# Shaping a minibinder for a Kitasatospora STAS domain

Target, a STAS domain-containing protein from Kitasatospora: MTDSAAGRFTATVRDSAAGPVVEAVGELDYDSAPRLRGVLQRALVVHPAPVMLVVDLAGVTFCDSAGLNALLMARLDAERQDTVVRLARPTHIVARVLEISGADKVFRVDPDLPTGTDTPAG

Starting binder, 65 residues: QPLPPPLEAFMRGNSPEVRRIAQELDAELKRAAEPYGPDSPETDRAYEAAAARFFEKMDALRRAQ

A model of the two together, with the target as the first chain:
Amino acid sequence: MTDSAAGRFTATVRDSAAGPVVEAVGELDYDSAPRLRGVLQRALVVHPAPVMLVVDLAGVTFCDSAGLNALLMARLDAERQDTVVRLARPTHIVARVLEISGADKVFRVDPDLPTGTDTPAG
Amino acid sequence: QPLPPPLEAFMRGNSPEVRRIAQELDAELKRAAEPYGPDSPETDRAYEAAAARFFEKMDALRRAQ
């Protein structure tokens, strides 16, 4: 019996008062990272461009270099259109990957999701 | 704001050498997470060791460029 991480990994976009939120669930690795990358790319290529894109990582139970790459590529894409990518609610293991890679220095990482009353402030 | 050097090297490189170093990191992280769970001291220590090897190899690759 074969189970694919890509088959169990999900990334969905929902709208919120703070802008689009990408909800990622499952293991984020070589097999599943392309799905996340595609969802992030589509969330950024909308009109008008969002000011902020939140990636909710609360359901992400594993992340390796492929997962990190998908997030970093989305950050680079977002910068081209002045969209800020925020990472929210990383699990312990994802937070460790962000720390050991130094990505925590180039992403805003929040323990909670932005609410509808939050102002996207610089 | 510029990316830290290890991240910049990782982002720019898609050579066989960068891919191999990344695959080694990925295998180490997966092994470390399996037996003790994601929040154990054993997993944290293994992650730190894996990161140190990754940074060493990426720095060596940069110097060879």

The site spans two helical stretches of the target, Ser65 to Leu76 and His92 to Val106, along with loop residues including Glu27, Asp29, Phe62 and Asp64. The binder meets it with three helices and an N-terminal loop. All structures and effects on binding described here are computed, not measured in a laboratory.

Each variant makes one or two swaps in the current lead, the best binder so far. Swaps carry forward only when their variant becomes the lead.

## Helix 1 and the helix 2 contacts

What happens when binder Asp26 goes to Ser?

Prediction: The swap is expected to hurt. Asp26 hydrogen-bonds to the backbone and side chain of target Ser65, despite the nearby negative charge of target Asp64. The variant cannot be placed reliably, perhaps because serine is too short to keep those bonds.

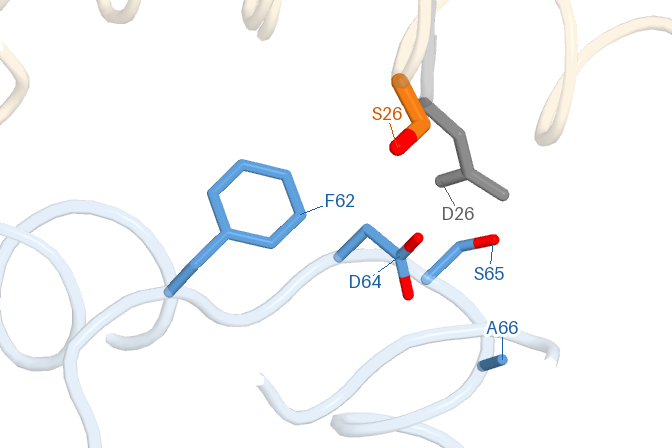
Asp26 to Ser, overlaid on the earlier pose, with the old side chain gray, the new orange, and target residues including Asp64 and Ser65 blue. Here and below, any dashes link polar atoms that lie close in one sampled model; only those that persist from model to model count as bonds in the text.

How does Leu7 to Tyr fare?

Prediction: It underperforms in silico. On helix 1, Leu7 rests against target Leu72, Ser101 and Ala103. With tyrosine the binding arrangement is uncertain; its large ring may fit this patch poorly.

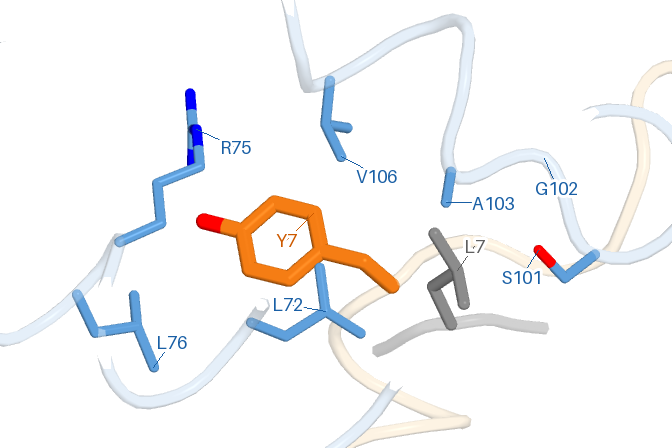
Leu7 to Tyr beside target Leu72, Ser101 and Ala103.

What about Phe10 to Tyr with Pro38 to Leu?

Prediction: The calculation disfavors the pair. Phe10 lies against target Ser65 and Asn69, while Pro38, in a binder loop, meets target Ile93. No dependable complex emerges, and neither swap can be blamed alone.

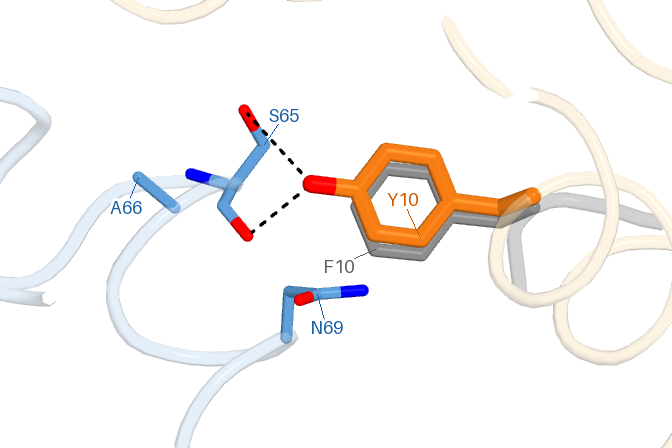
Phe10 to Tyr near target Ser65, Ala66 and Asn69.

What does Leu7 to Gln do?

Prediction: Predicted binding is reduced. The binder's placement becomes unclear, plausibly because a polar amide is a poor partner for target Leu72 and Ala103, which leucine touches.

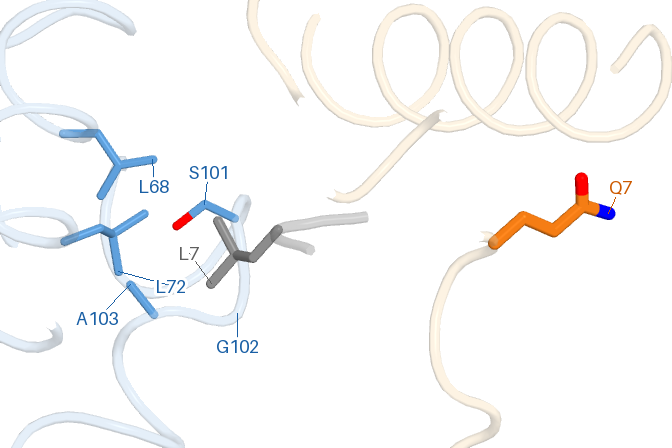
Leu7 to Gln, overlaid on the earlier pose, near target Leu68, Leu72 and Ala103.

And Lys30 to Arg, on helix 2?

Prediction: This swap is predicted to stabilize the complex greatly. Lys30 forms a salt bridge with target Glu27 and leans on target Phe62. Arginine keeps both and also bridges to target Asp29, probably because its broad guanidinium group can span neighboring carboxylates. Elsewhere, contact with target Ile100 passes from binder Phe55 to Tyr47. This variant becomes the current lead.

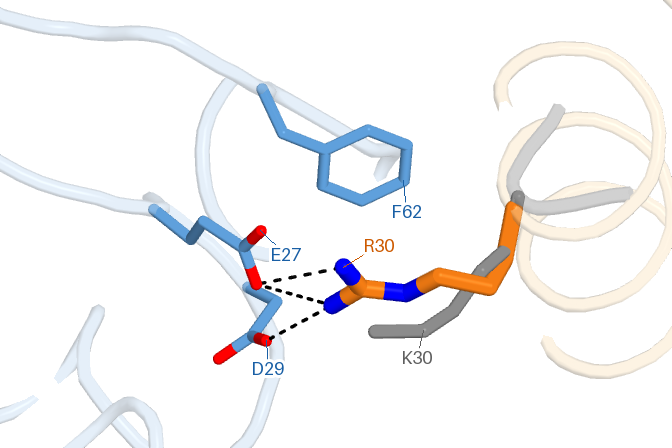
Lys30 to Arg with target Glu27, Asp29 and Phe62.

## Across the three helices

What follows from Asp26 to Tyr with Pro38 to Ser?

Prediction: The variant underperforms badly in silico. It replaces the binder's partners for target Ser65 and Ile93 together and has no trustworthy placement. Either change could be responsible.

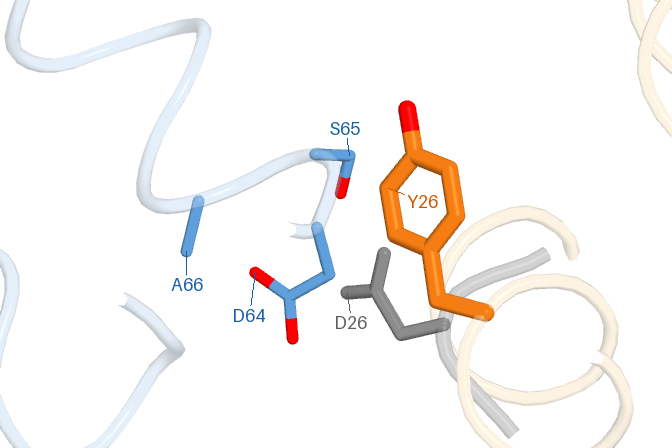
Asp26 to Tyr, overlaid on the earlier pose, by target Asp64, Ser65 and Ala66.

How do Met11 to Phe and Tyr47 to Glu fare together?

Prediction: They are strongly disfavored by the calculation. Met11 touches target Leu72, Met73 and Leu76, while Tyr47, on helix 3, covers target Ile93, Val97 and Ile100. The new geometry is unresolved, but a rigid ring might crowd the first hydrophobic patch, and a charge could be costly on the second.

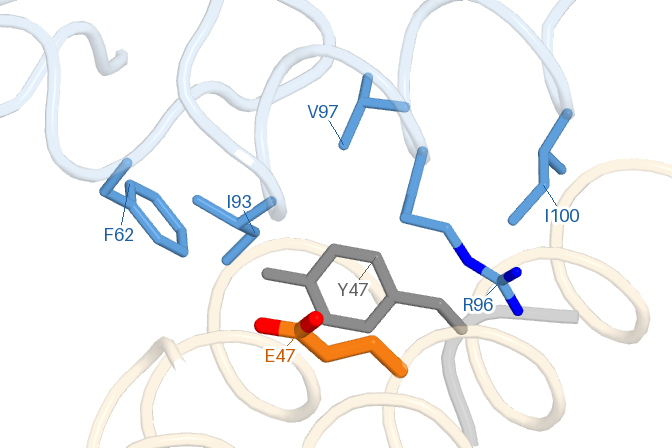
Tyr47 to Glu near target Ile93, Val97 and Ile100.

What is the effect of Leu7 to Glu?

Prediction: Predicted binding falls sharply. In the current lead, Leu7 contacts target Leu72 and Ala103. The variant has no settled position, possibly because a carboxylate would give up water there without gaining a charged partner.

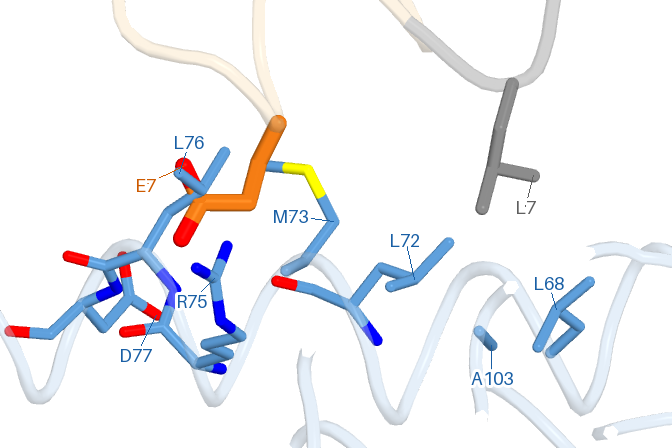
Leu7 to Glu, overlaid on the earlier pose, near target Leu72, Arg75 and Ala103.

What if Asp26 to Tyr accompanies Arg30 to Lys?

Prediction: The pair is expected to hurt severely. It removes the aspartate that bonds to target Ser65 and the arginine that reaches target Asp29, leaving the fit uncertain. Lysine already ranks below arginine here, so tyrosine need not explain the whole loss.

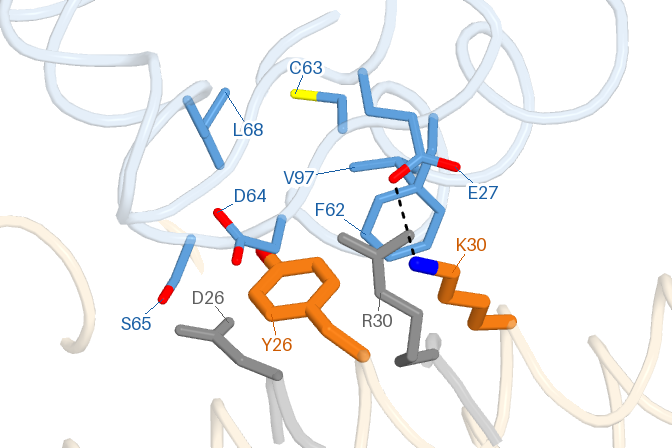
Asp26 to Tyr and Arg30 to Lys with target Glu27, Phe62, Asp64 and Ser65.

## The N-terminal loop and helices 2 and 3

What comes of Gln1 to Pro with Pro35 to Arg?

Prediction: Predicted binding is much improved. Pro1 keeps the backbone hydrogen bond to target Arg75 and adds nonpolar contact with target Val106. Binder position 35, on helix 2, has no lasting target contact before or after, so contacts cannot explain any part it plays. Both swaps enter the current lead, their shares unknown.

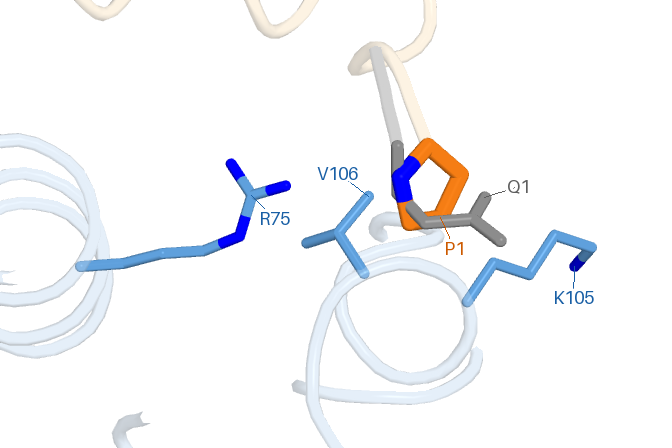
Gln1 to Pro near target Arg75, Lys105 and Val106.

How about Asp26 to Leu with Tyr47 to His?

Prediction: These swaps are predicted to destabilize the complex markedly. Leucine cannot reproduce aspartate's hydrogen bonds to target Ser65, and histidine offers target Ile93, Val97 and Ile100 a smaller, more polar ring. Without a reliable structure, both explanations remain tentative.

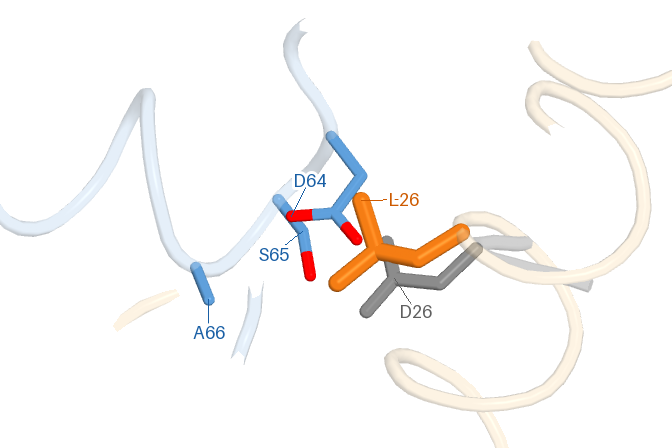
Asp26 to Leu, overlaid on the earlier pose, beside target Asp64 and Ser65.

And Asp26 to His with Glu48 to Trp?

Prediction: The calculation heavily disfavors this variant. It replaces both the binder's hydrogen-bond partner for target Ser65 and a salt-bridge partner for target Arg96. Its placement is doubtful, and the effects cannot be separated.

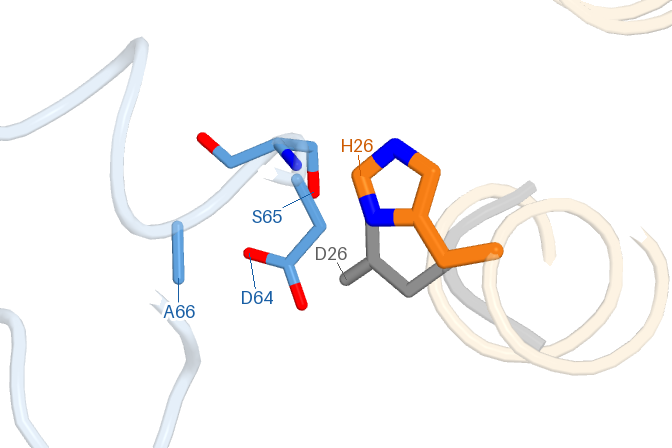
Asp26 to His, overlaid on the earlier pose, beside target Asp64 and Ser65.

What do Pro2 to Ser and Ala51 to Phe do?

Prediction: Together they far outperform the current lead in silico. Ala51 touches only target Ile100, whereas phenylalanine also reaches target Val97 and Ser101. Pro2 grazes target Val106, and serine grazes target Lys105 as well. Fuller hydrophobic packing is a plausible cause, though neither swap is tested alone.

Binder Leu3, Pro4 and Glu48 gain contact with target Leu72, Gly102 and Ile100, respectively, while Pro1 releases target Arg75 and Val106, and Met11 leaves target Met73. Both swaps carry forward.

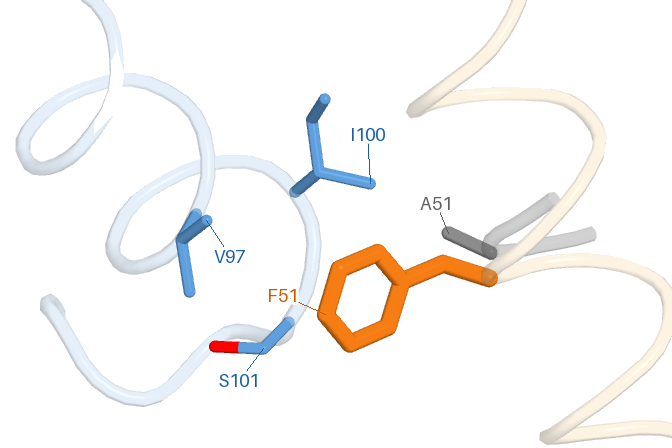
Ala51 to Phe with target Val97, Ile100 and Ser101.

## Along the target's helices

What does Glu48 to Val change?

Prediction: Predicted binding is essentially unchanged. Valine keeps the contact with target Ile100 but loses the salt bridge to target Arg96, suggesting that this bridge is dispensable. The current lead keeps Glu48.

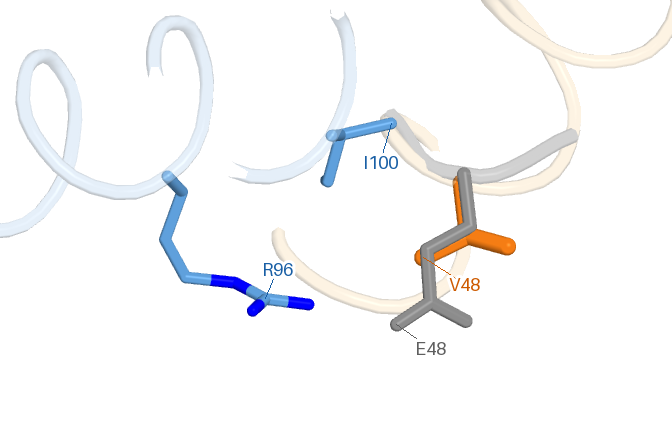
Glu48 to Val beside target Arg96 and Ile100.

How does Phe10 to Ile fare with Phe55 to Asn?

Prediction: The pair roughly ties the lead in silico. Ile10 retains target Ser65 and Asn69, adding contact with target Leu68 and a backbone hydrogen bond to Asn69. Asn55 loses phenylalanine's contact with target Ser101. Nearby contacts also shift, so gains and losses may cancel. Neither swap is kept.

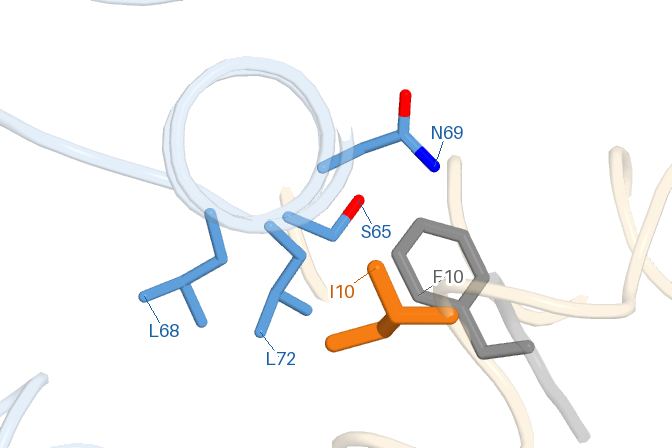
Phe10 to Ile near target Ser65, Leu68 and Asn69.

What about Asp39 to Thr, in the loop before helix 3?

Prediction: The calculation shows no real preference. Aspartate only brushes target His92 and threonine sits more fully against it, apparently to little effect. Asp39 stays.

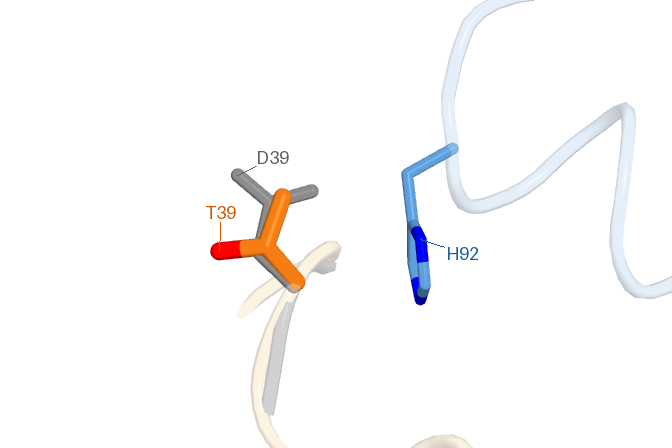
Asp39 to Thr beside target His92.

What happens with Leu7 to Ile?

Prediction: The swap is expected to be about neutral. Leucine contacts target Leu68, Leu72, Ser101 and Ala103; isoleucine keeps only Ser101, while binder Asp44 gains packing against target His92. Size and aliphatic character may matter more here than the exact contacts. Leu7 stays.

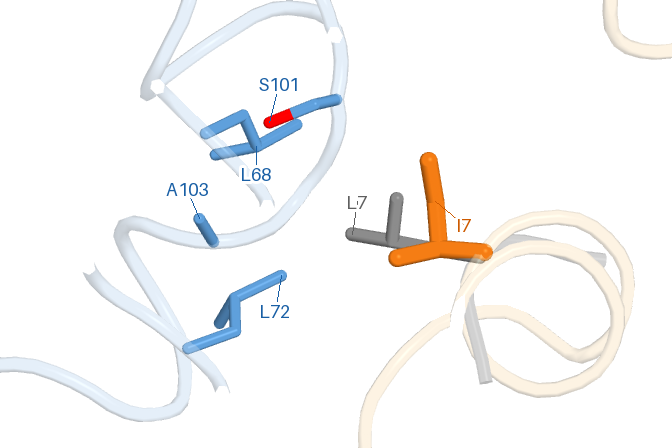
Leu7 to Ile among target Leu68, Leu72, Ser101 and Ala103.

## Around target Gly102, Ile93 and Ser65

What results from Pro4 to Tyr with Tyr47 to Glu?

Prediction: Predicted binding is greatly reduced. Pro4 meets target Gly102, and Tyr47 covers target Ile93 and Val97. The variant lacks a credible binding arrangement. Charge on that hydrophobic patch is again a suspect, though losing the rigid proline could also matter.

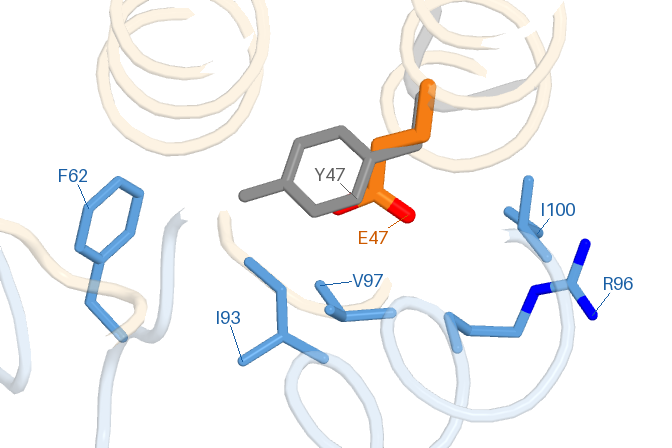
Tyr47 to Glu, overlaid on the earlier pose, near target Ile93, Arg96 and Val97.

How do Phe10 to Leu and Asp26 to Phe fare?

Prediction: They underperform by a wide margin in silico. Leu10 keeps target Ser65 but loses Asn69. Phe26 spreads over target Phe62, Cys63, Asp64 and Ser65 without aspartate's hydrogen bonds, and binder Leu3, Leu29 and Ala33 lose contacts. Added bulk may be a poor substitute for those bonds, although Leu10 could share the blame.

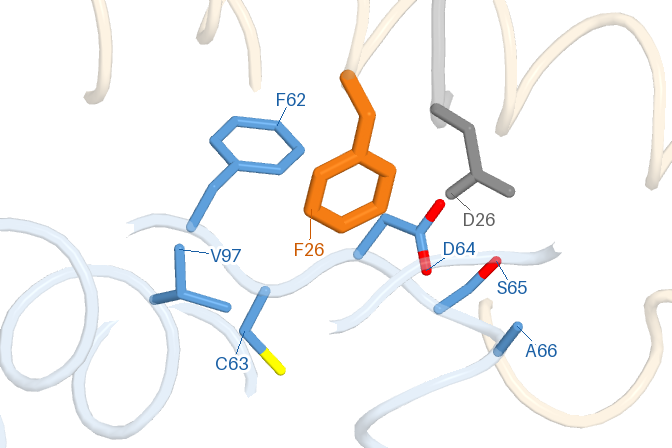
Asp26 to Phe with target Phe62, Cys63, Asp64 and Ser65.

## The whole interface

The best design carries Gln1 to Pro, Pro2 to Ser, Lys30 to Arg, Pro35 to Arg and Ala51 to Phe. It far outperforms the start in silico, and its interface is modelled with confidence.

Final sequence: PSLPPPLEAFMRGNSPEVRRIAQELDAELRRAAERYGPDSPETDRAYEAAFARFFEKMDALRRAQ

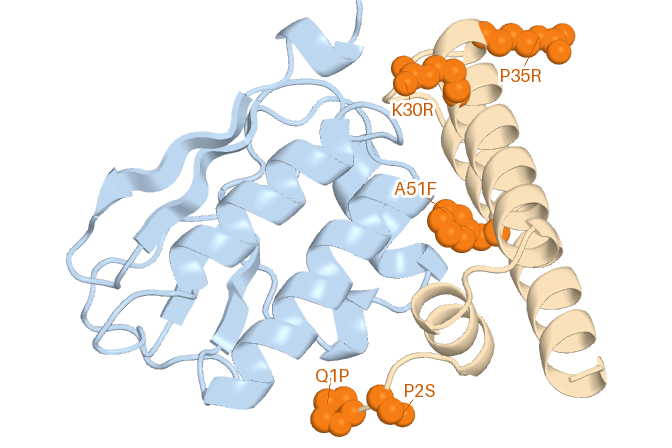
The final complex, with the target pale blue, the binder pale orange and side chains that differ from the start as orange spheres.

The predictions favor arginine at binder position 30, facing target Glu27 and Asp29; this is the only gain traced to a single swap. They also favor a small hydrogen-bond acceptor, Asp26, at target Ser65: every variant replacing it ranks lower, though only serine is tested alone.

Against the target's helices, the favored binder surface is hydrophobic: leucine or isoleucine at position 7 and, on evidence from paired swaps, aromatic Tyr47 and Phe51 over target Ile93, Val97 and Ile100. Binder positions 39 and 48 appear more tolerant, as do 10 and 55 when changed together to isoleucine and asparagine. The predictions argue against polar, charged or bulky aromatic residues at position 7, an acid at 47, and trading the hydrogen bonds of Asp26 for bulk.